The target is a TIR domain-containing protein from Mesoplasma florum.

Target sequence: MAKNIFISYVHKMNEIDKNKLSNILKLLEYNDCSVKKGEIKEKINDKKIFKEIKINYLSKADITIVLLDQHTMHRKHVDWEIKHSLKLLKKEKLEKIIFLFLKDYSNNNLFSEENCGKRISRIFNNNLASFDYFDNVIKDNKLIDILIKYSFNQNSKNFKGVMYKKLKQNLDCKICEKIN

Starting nanobody, numbered sequentially along the chain: QVQLVESGGGSVQAGGSLRLSCAASGRTVSDFAMAWFRQAPGKERENVAVILRINNQTYYAESVKGRFTISRDNAKNTVYLQMNSLKPEDTAVYYCAAAEKDSSALFYEREYDYWGQGTQVTVSS

Here is the predicted structure of the unmutated complex.
Amino acid sequence: MAKNIFISYVHKMNEIDKNKLSNILKLLEYNDCSVKKGEIKEKINDKKIFKEIKINYLSKADITIVLLDQHTMHRKHVDWEIKHSLKLLKKEKLEKIIFLFLKDYSNNNLFSEENCGKRISRIFNNNLASFDYFDNVIKDNKLIDILIKYSFNQNSKNFKGVMYKKLKQNLDCKICEKIN
Amino acid sequence: QVQLVESGGGSVQAGGSLRLSCAASGRTVSDFAMAWFRQAPGKERENVAVILRINNQTYYAESVKGRFTISRDNAKNTVYLQMNSLKPEDTAVYYCAAAEKDSSALFYEREYDYWGQGTQVTVSS
């Protein structure tokens, strides 16, 4: 059975990037089980949106891949997908979470709250996820296959500080305001 | 610039253990992602293990997972490869390598900036 990959991304900004990754995953015989543009009905309330994402999308995933830039932590639906992926990881119903950085940052700043936001920074500091750069995956398609297949050598998982309440609304920023 | 010198190679019977050391000079191992590669006779050099600079995350080739452990000792400026349950197919020249930047691309040898001279490991049946 092919592994199911859920891709978490900012739909209004990163659809092209998501489609590039989805095509690579298909060539590698992985199944993209992520939410596609327009698949969730307009104007359903937040509780129904979250229930639909959990039941129809995240419940099927073996791996969550997050396309990450400085705006990712501002988007409520991405935060919900990450937090629920952490819950599934803790329950051993999800194999791993992988972050692909859409932009280059210095190594010293890579996991900072400025680059990643609070939840994601803590995920990295607690060794709960692996990472690479999106451009590296595009240049060498086998790289994402390696990330999916190889395990971190972790003796225990530390979820301290990562399970705090999800965003109630999108956070403010100049770029995010243009797409709201 | 950093210089890397491997040691601890030798001959051992199958099922035995060895610990390889990679001593660094010029700069500290904490500035780098570090890795071990190996090259068996007649084969291309392959990645064995990686330890990232950020948070000491480790990655292992499937063929050594559960048997080998990479570690870093900043006080001794040294990276280790503890090799347990050795098999004849582990016979190879083992190389230590250092890279300036963390990434999963570090499974590829071309991403490493500095290399040691290699140390021979021979596992007899």

All structures and binding outcomes here are computed predictions, not measurements.

## Candidate 1: Asn55His and Ser104Lys

Binder Asn55, in CDR2, hydrogen-bonds to the backbone of target Phe124. Ser104, in CDR3, hydrogen-bonds to target Phe131 and Asp132 and rests against Leu143 and Leu147. Carrying both mutations, the binder is predicted to attach less firmly than the starting design, which remains the running best. No reliable pose emerges, so contacts cannot explain the loss.

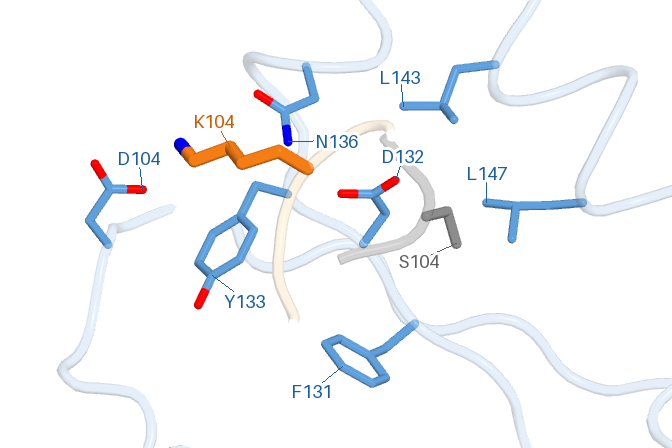
Ser104Lys laid onto the earlier pose, with the old side chain gray, the new one orange and target residues, including Phe131 and Asp132, blue. Only one of the repeated predictions is pictured each time, with dashes for its possible hydrogen bonds; the discussion ignores those that don't recur across predictions.

## Candidate 2: Ser104Lys and Tyr108Ala

Ser104Lys now accompanies a mutation of CDR3 Tyr108, which grazes target Asp140, Lys142, Leu143 and Ile146. Following these mutations, the binder is expected to bind more weakly, and its pose is again uncertain. A long lysine may fit poorly in the serine's place, but neither candidate isolates it.

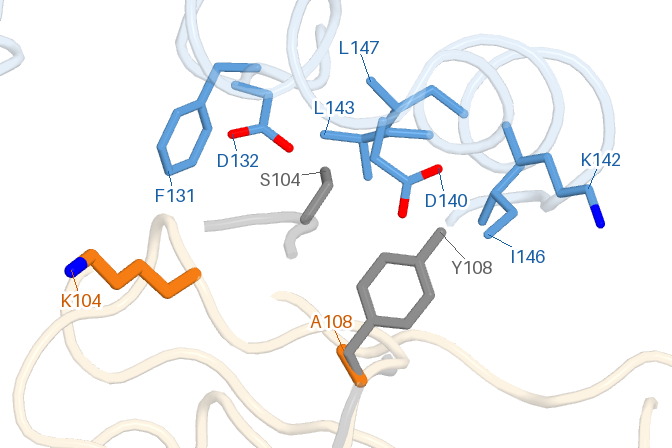
Ser104Lys and Tyr108Ala laid onto the earlier pose, near target Phe131, Asp132, Asp140 and Leu143.

## Candidate 3: Lys101Ser

Lys101, in CDR3, lies against target Tyr133. Compared with the running best, the binder carrying Lys101Ser shows essentially no change in predicted affinity, so lysine stays. Serine makes no lasting contact, but gains elsewhere, such as binder Asn47 hydrogen-bonding to target Tyr150, may compensate.

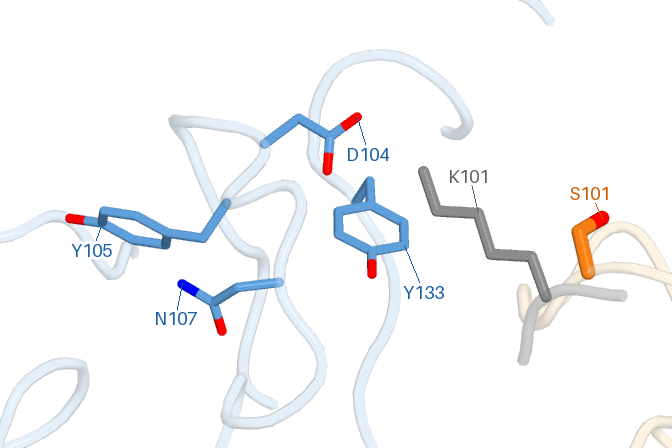
Lys101Ser with target Asp104, Tyr105, Asn107 and Tyr133.

## Candidate 4: Gln57Arg and Ala105Ser

Gln57, in CDR2, hydrogen-bonds to the backbone of target Ala129 and touches Phe152. Ala105, in CDR3, brushes target Asp132 and Leu143. The computed verdict on the pair is stabilizing for binding, and it becomes the running best.

The pose shifts. Arg57 hydrogen-bonds to target Asn127 and the backbones of Phe124 and Asn125, while Ser105 hydrogen-bonds to target Asp132 and meets Leu143 and Leu147. Both side chains add hydrogen-bond donors, and either or both could account for the gain.

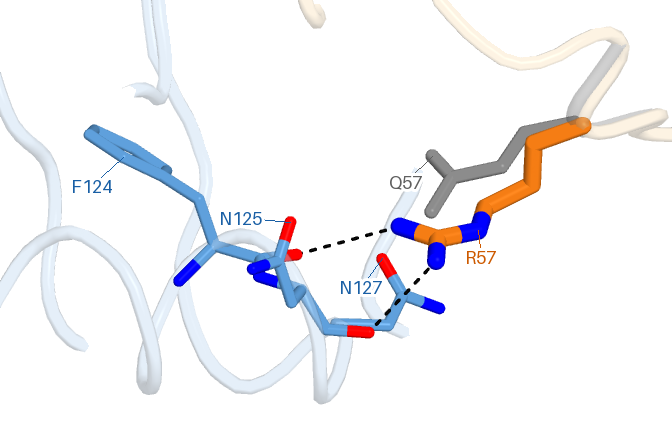
Gln57Arg with target Phe124, Asn125 and Asn127, the old binder laid onto the new pose.

## Candidate 5: Arg53Val

Arg53, in CDR2, leans on target Asn107 and hydrogen-bonds to Asn108. Carrying Arg53Val, the binder is predicted to attach more firmly, and the mutation is kept. Valine retains the Asn107 contact without the hydrogen bond. The contacts do not explain the gain, though a short side chain may cost less to immobilize.

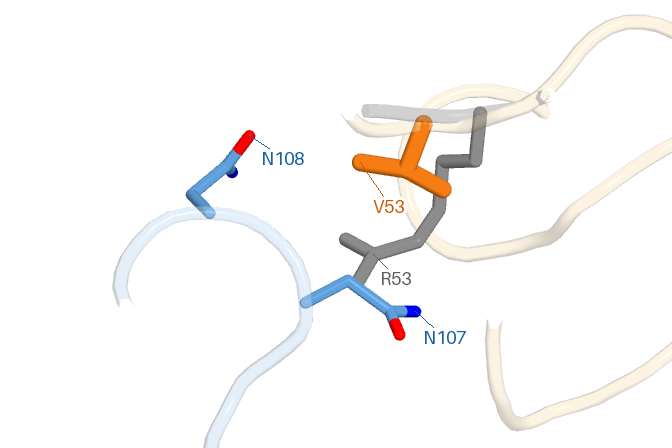
Arg53Val with target Asn107 and Asn108.

## Candidate 6: Asn55Ser

In the running best, CDR2 Asn55 only skims target Asn125. Following Asn55Ser, the binder is expected to bind about as strongly as before, and asparagine stays. Serine finds no consistent partner, suggesting that this position contributes little in the current pose.

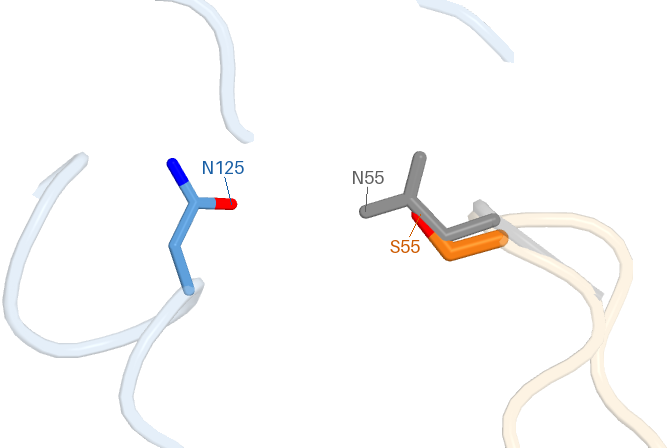
Asn55Ser with target Asn125.

## Candidate 7: Leu52Phe

Leu52, in CDR2, makes glancing contact with target Phe131. Compared with the running best, the binder carrying Leu52Phe shows a large loss of predicted affinity. The new ring reaches target Phe152, and binder Tyr108 gains a hydrogen bond to target Asp140. These contacts do not account for the loss; perhaps the bulkier ring is hard to accommodate.

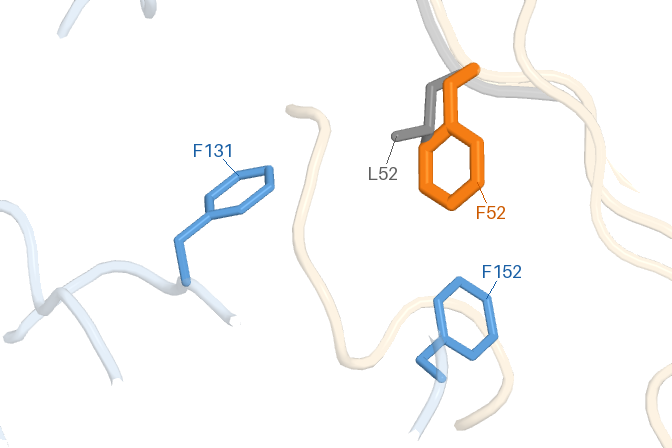
Leu52Phe with target Phe131 and Phe152.

## Candidate 8: Val53Asn and Ser103Val

CDR2 Val53 touches target Asn107, and CDR3 Ser103 touches target Asp132. The modelled verdict on the pair is strongly destabilizing for binding.

Asn53 has no steady partner, and Val103 meets target Tyr133 in a shifted pose. Hydrogen bonds disappear between binder Arg57 and target Asn127, and between the backbones of binder Glu100 and Asp102 and target Asn107. This wider disruption probably matters, but cannot be assigned to either mutation alone.

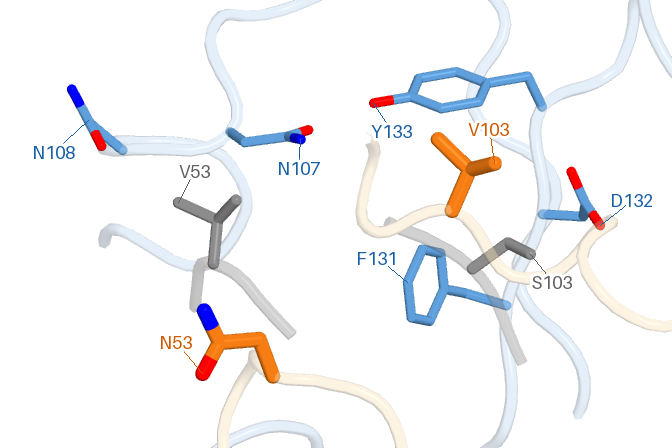
Ser103Val and Val53Asn with target Asn107, Asp132 and Tyr133.

## Candidate 9: Ser104Val

Binder Ser104 now nestles against Ser130 and Phe131 on a target strand, hydrogen-bonding to the Phe131 backbone through both its own backbone and its hydroxyl. Carrying Ser104Val, the binder is predicted to attach far less firmly.

The pose moves, and valine meets target Leu143, Ile146, Leu147 and Phe152, with a backbone hydrogen bond to Asp132. These hydrophobic contacts apparently cannot replace the pairing with Phe131.

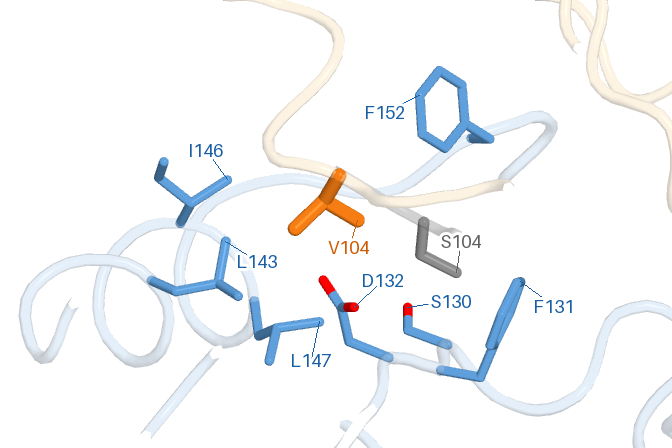
Ser104Val with target Phe131, Asp132, Leu143, Ile146, Leu147 and Phe152.

## Candidate 10: Ser104Gly

The same CDR3 serine, bonded to target Phe131, becomes glycine. Following Ser104Gly, the binder is expected to bind far more weakly. The backbone pairing survives, but the hydroxyl's bond and the packing are gone, and glycine may loosen the loop. Together with the valine and lysine candidates, this suggests a site that needs a small side chain able to hydrogen-bond.

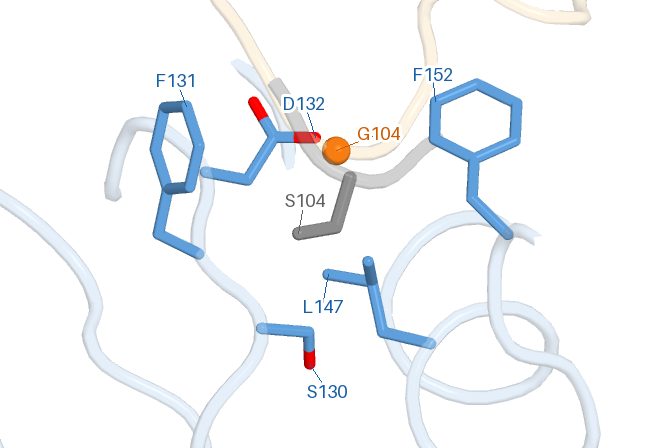
Ser104Gly with target Ser130, Phe131 and Asp132.

## Candidate 11: Glu111Gln

Glu111, in CDR3, rests on target Leu143, near Asp132 and Asp140. Compared with the running best, the binder carrying Glu111Gln shows a large gain in predicted affinity and takes its place.

Glutamine keeps the Leu143 contact with a similar shape but no charge, so relief of repulsion from the aspartates is the likely cause. Binder Tyr108 also gains a hydrogen bond to target Asp140, and binder Leu52 and Ser104 reach target Phe152.

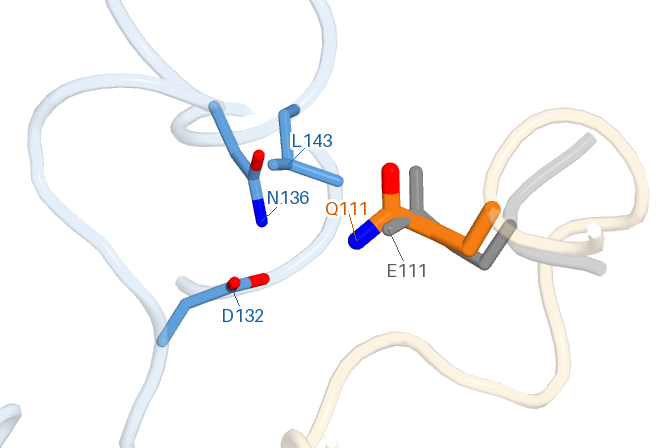
Glu111Gln with target Asp132, Asn136 and Leu143.

## Candidate 12: Glu100Gln

Glu100, in CDR3, hydrogen-bonds through its backbone to target Asn107. The computed verdict on Glu100Gln is roughly neutral for binding, and glutamate stays. Glutamine preserves the backbone bond. Unlike at binder position 111, there appears to be no repulsion to relieve.

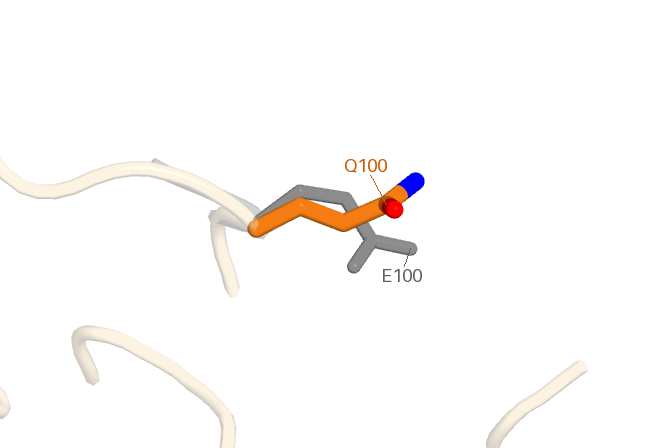
Glu100Gln, with no target residue close enough to be drawn.

## Candidate 13: Lys101Glu

Binder Lys101 now forms a salt bridge with target Asp104 and still touches Tyr133. Carrying Lys101Glu, the binder is predicted to attach much less firmly.

Glutamate keeps the Tyr133 contact and hydrogen-bonds to target Asn136, but brings negative charge beside Asp104. Because serine is tolerated here, albeit in the starting design, the new repulsion may matter more than the missing lysine.

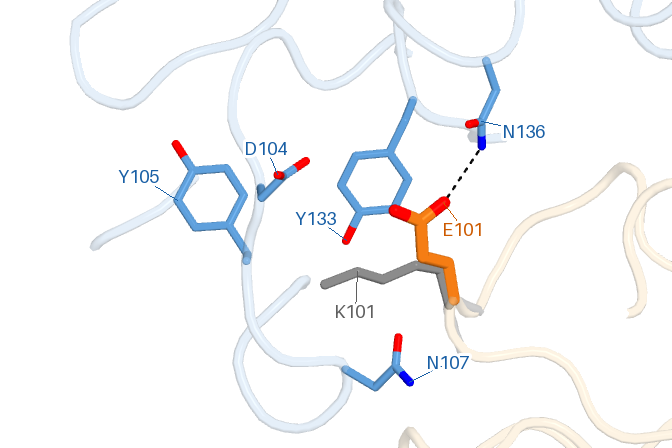
Lys101Glu with target Asp104, Tyr133 and Asn136.

## Candidate 14: Arg57Tyr

Arg57, in CDR2, lies against target Phe124 and hydrogen-bonds to its backbone and to Asn127. Following Arg57Tyr, the binder is expected to bind more weakly. Tyrosine bonds to the backbone of target Asn125 instead, and binder Ile54 loses target Leu110 and Phe124. A rigid ring probably cannot reproduce arginine's flexible reach and spread of donors.

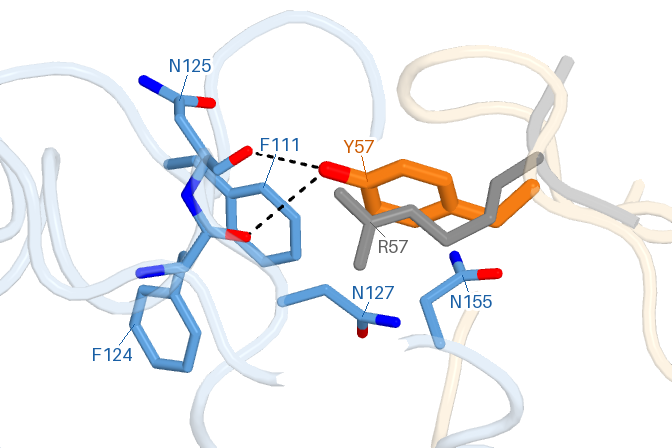
Arg57Tyr with target Phe124, Asn125 and Asn127.

## Candidate 15: Tyr108Lys

Tyr108, in CDR3, hydrogen-bonds to target Asp140 and covers Leu143 and Ile146. Compared with the running best, the binder carrying Tyr108Lys shows a loss of predicted affinity. Lysine keeps only the Ile146 contact and forms no salt bridge with Asp140. Tyrosine seems better suited to this mixed surface, offering a ring for packing and a hydroxyl for the acid.

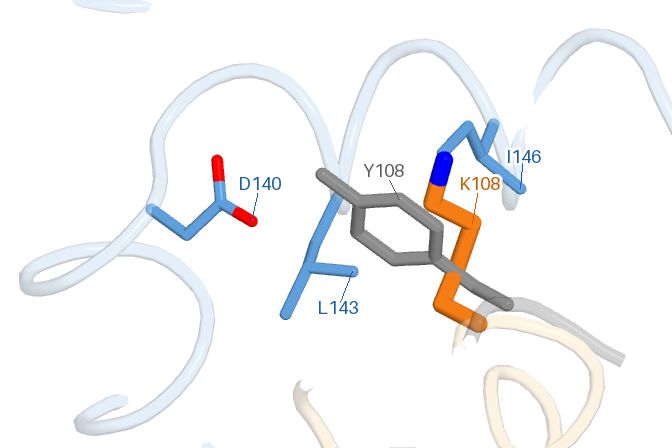
Tyr108Lys with target Asp140, Leu143 and Ile146.

## Candidate 16: Ile54Phe and Asp102Tyr

CDR2 Ile54 contacts target Asn107, Leu110 and Phe124. CDR3 Asp102 touches target Phe131 and Asn107, hydrogen-bonding to the latter through its backbone. The modelled verdict on the pair is destabilizing for binding.

Tyr102 preserves the aspartate's contacts, whereas Phe54 exchanges the isoleucine's partners for target Asn108. Lost hydrophobic packing is a plausible cause, but neither mutation is tested alone.

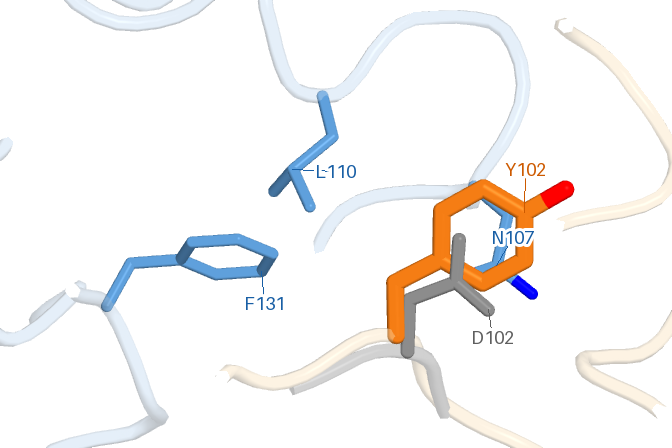
Asp102Tyr with target Asn107, Leu110 and Phe131.

## What the target wants

The best design carries Arg53Val, Gln57Arg, Ala105Ser and Glu111Gln. It has a confidently modelled interface and is predicted to bind far more strongly than the start.

Final sequence: QVQLVESGGGSVQAGGSLRLSCAASGRTVSDFAMAWFRQAPGKERENVAVILVINNRTYYAESVKGRFTISRDNAKNTVYLQMNSLKPEDTAVYYCAAAEKDSSSLFYERQYDYWGQGTQVTVSS

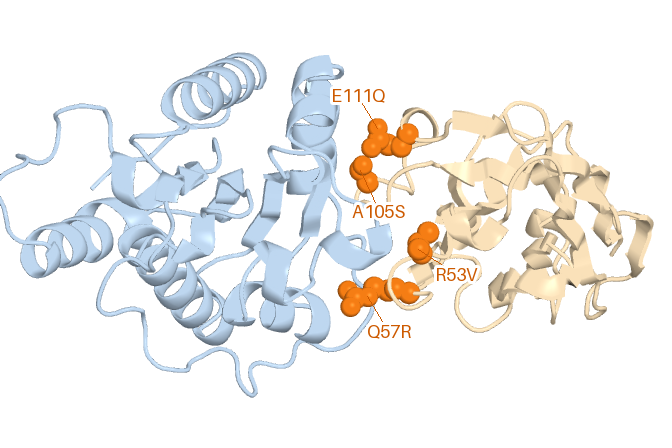
The whole final complex, with the target pale blue, the binder pale orange and side chains that differ from the start as orange spheres.

In CDR3, the predictions favor a small hydroxyl-bearing residue, Ser104, paired with the backbone of target Phe131, while neighboring Ser105 bonds to target Asp132. Aromatic Phe107 and Tyr108 of the binder cover the hydrophobic surface around target Ile146, although Phe107 is untested. Charge also appears important: neutral glutamine is favored at binder position 111, near target Asp132 and Asp140, and binder Lys101 and Arg110 form salt bridges with target Asp104 and Asp140, respectively.

In CDR2, the favored design has aliphatic residues at positions 52 to 54, facing target Phe152, Asn107, Leu110 and Phe124. A long hydrogen-bond donor, Arg57, reaches target Phe124 and Asn127. Binder positions 55 and 100 tolerate the conservative mutations tried alone.

The predictions argue against negative charge at binder positions 101 and 111, aromatic replacements at 52 and 57, lysine in place of Tyr108, and either enlarging or removing the side chain of Ser104.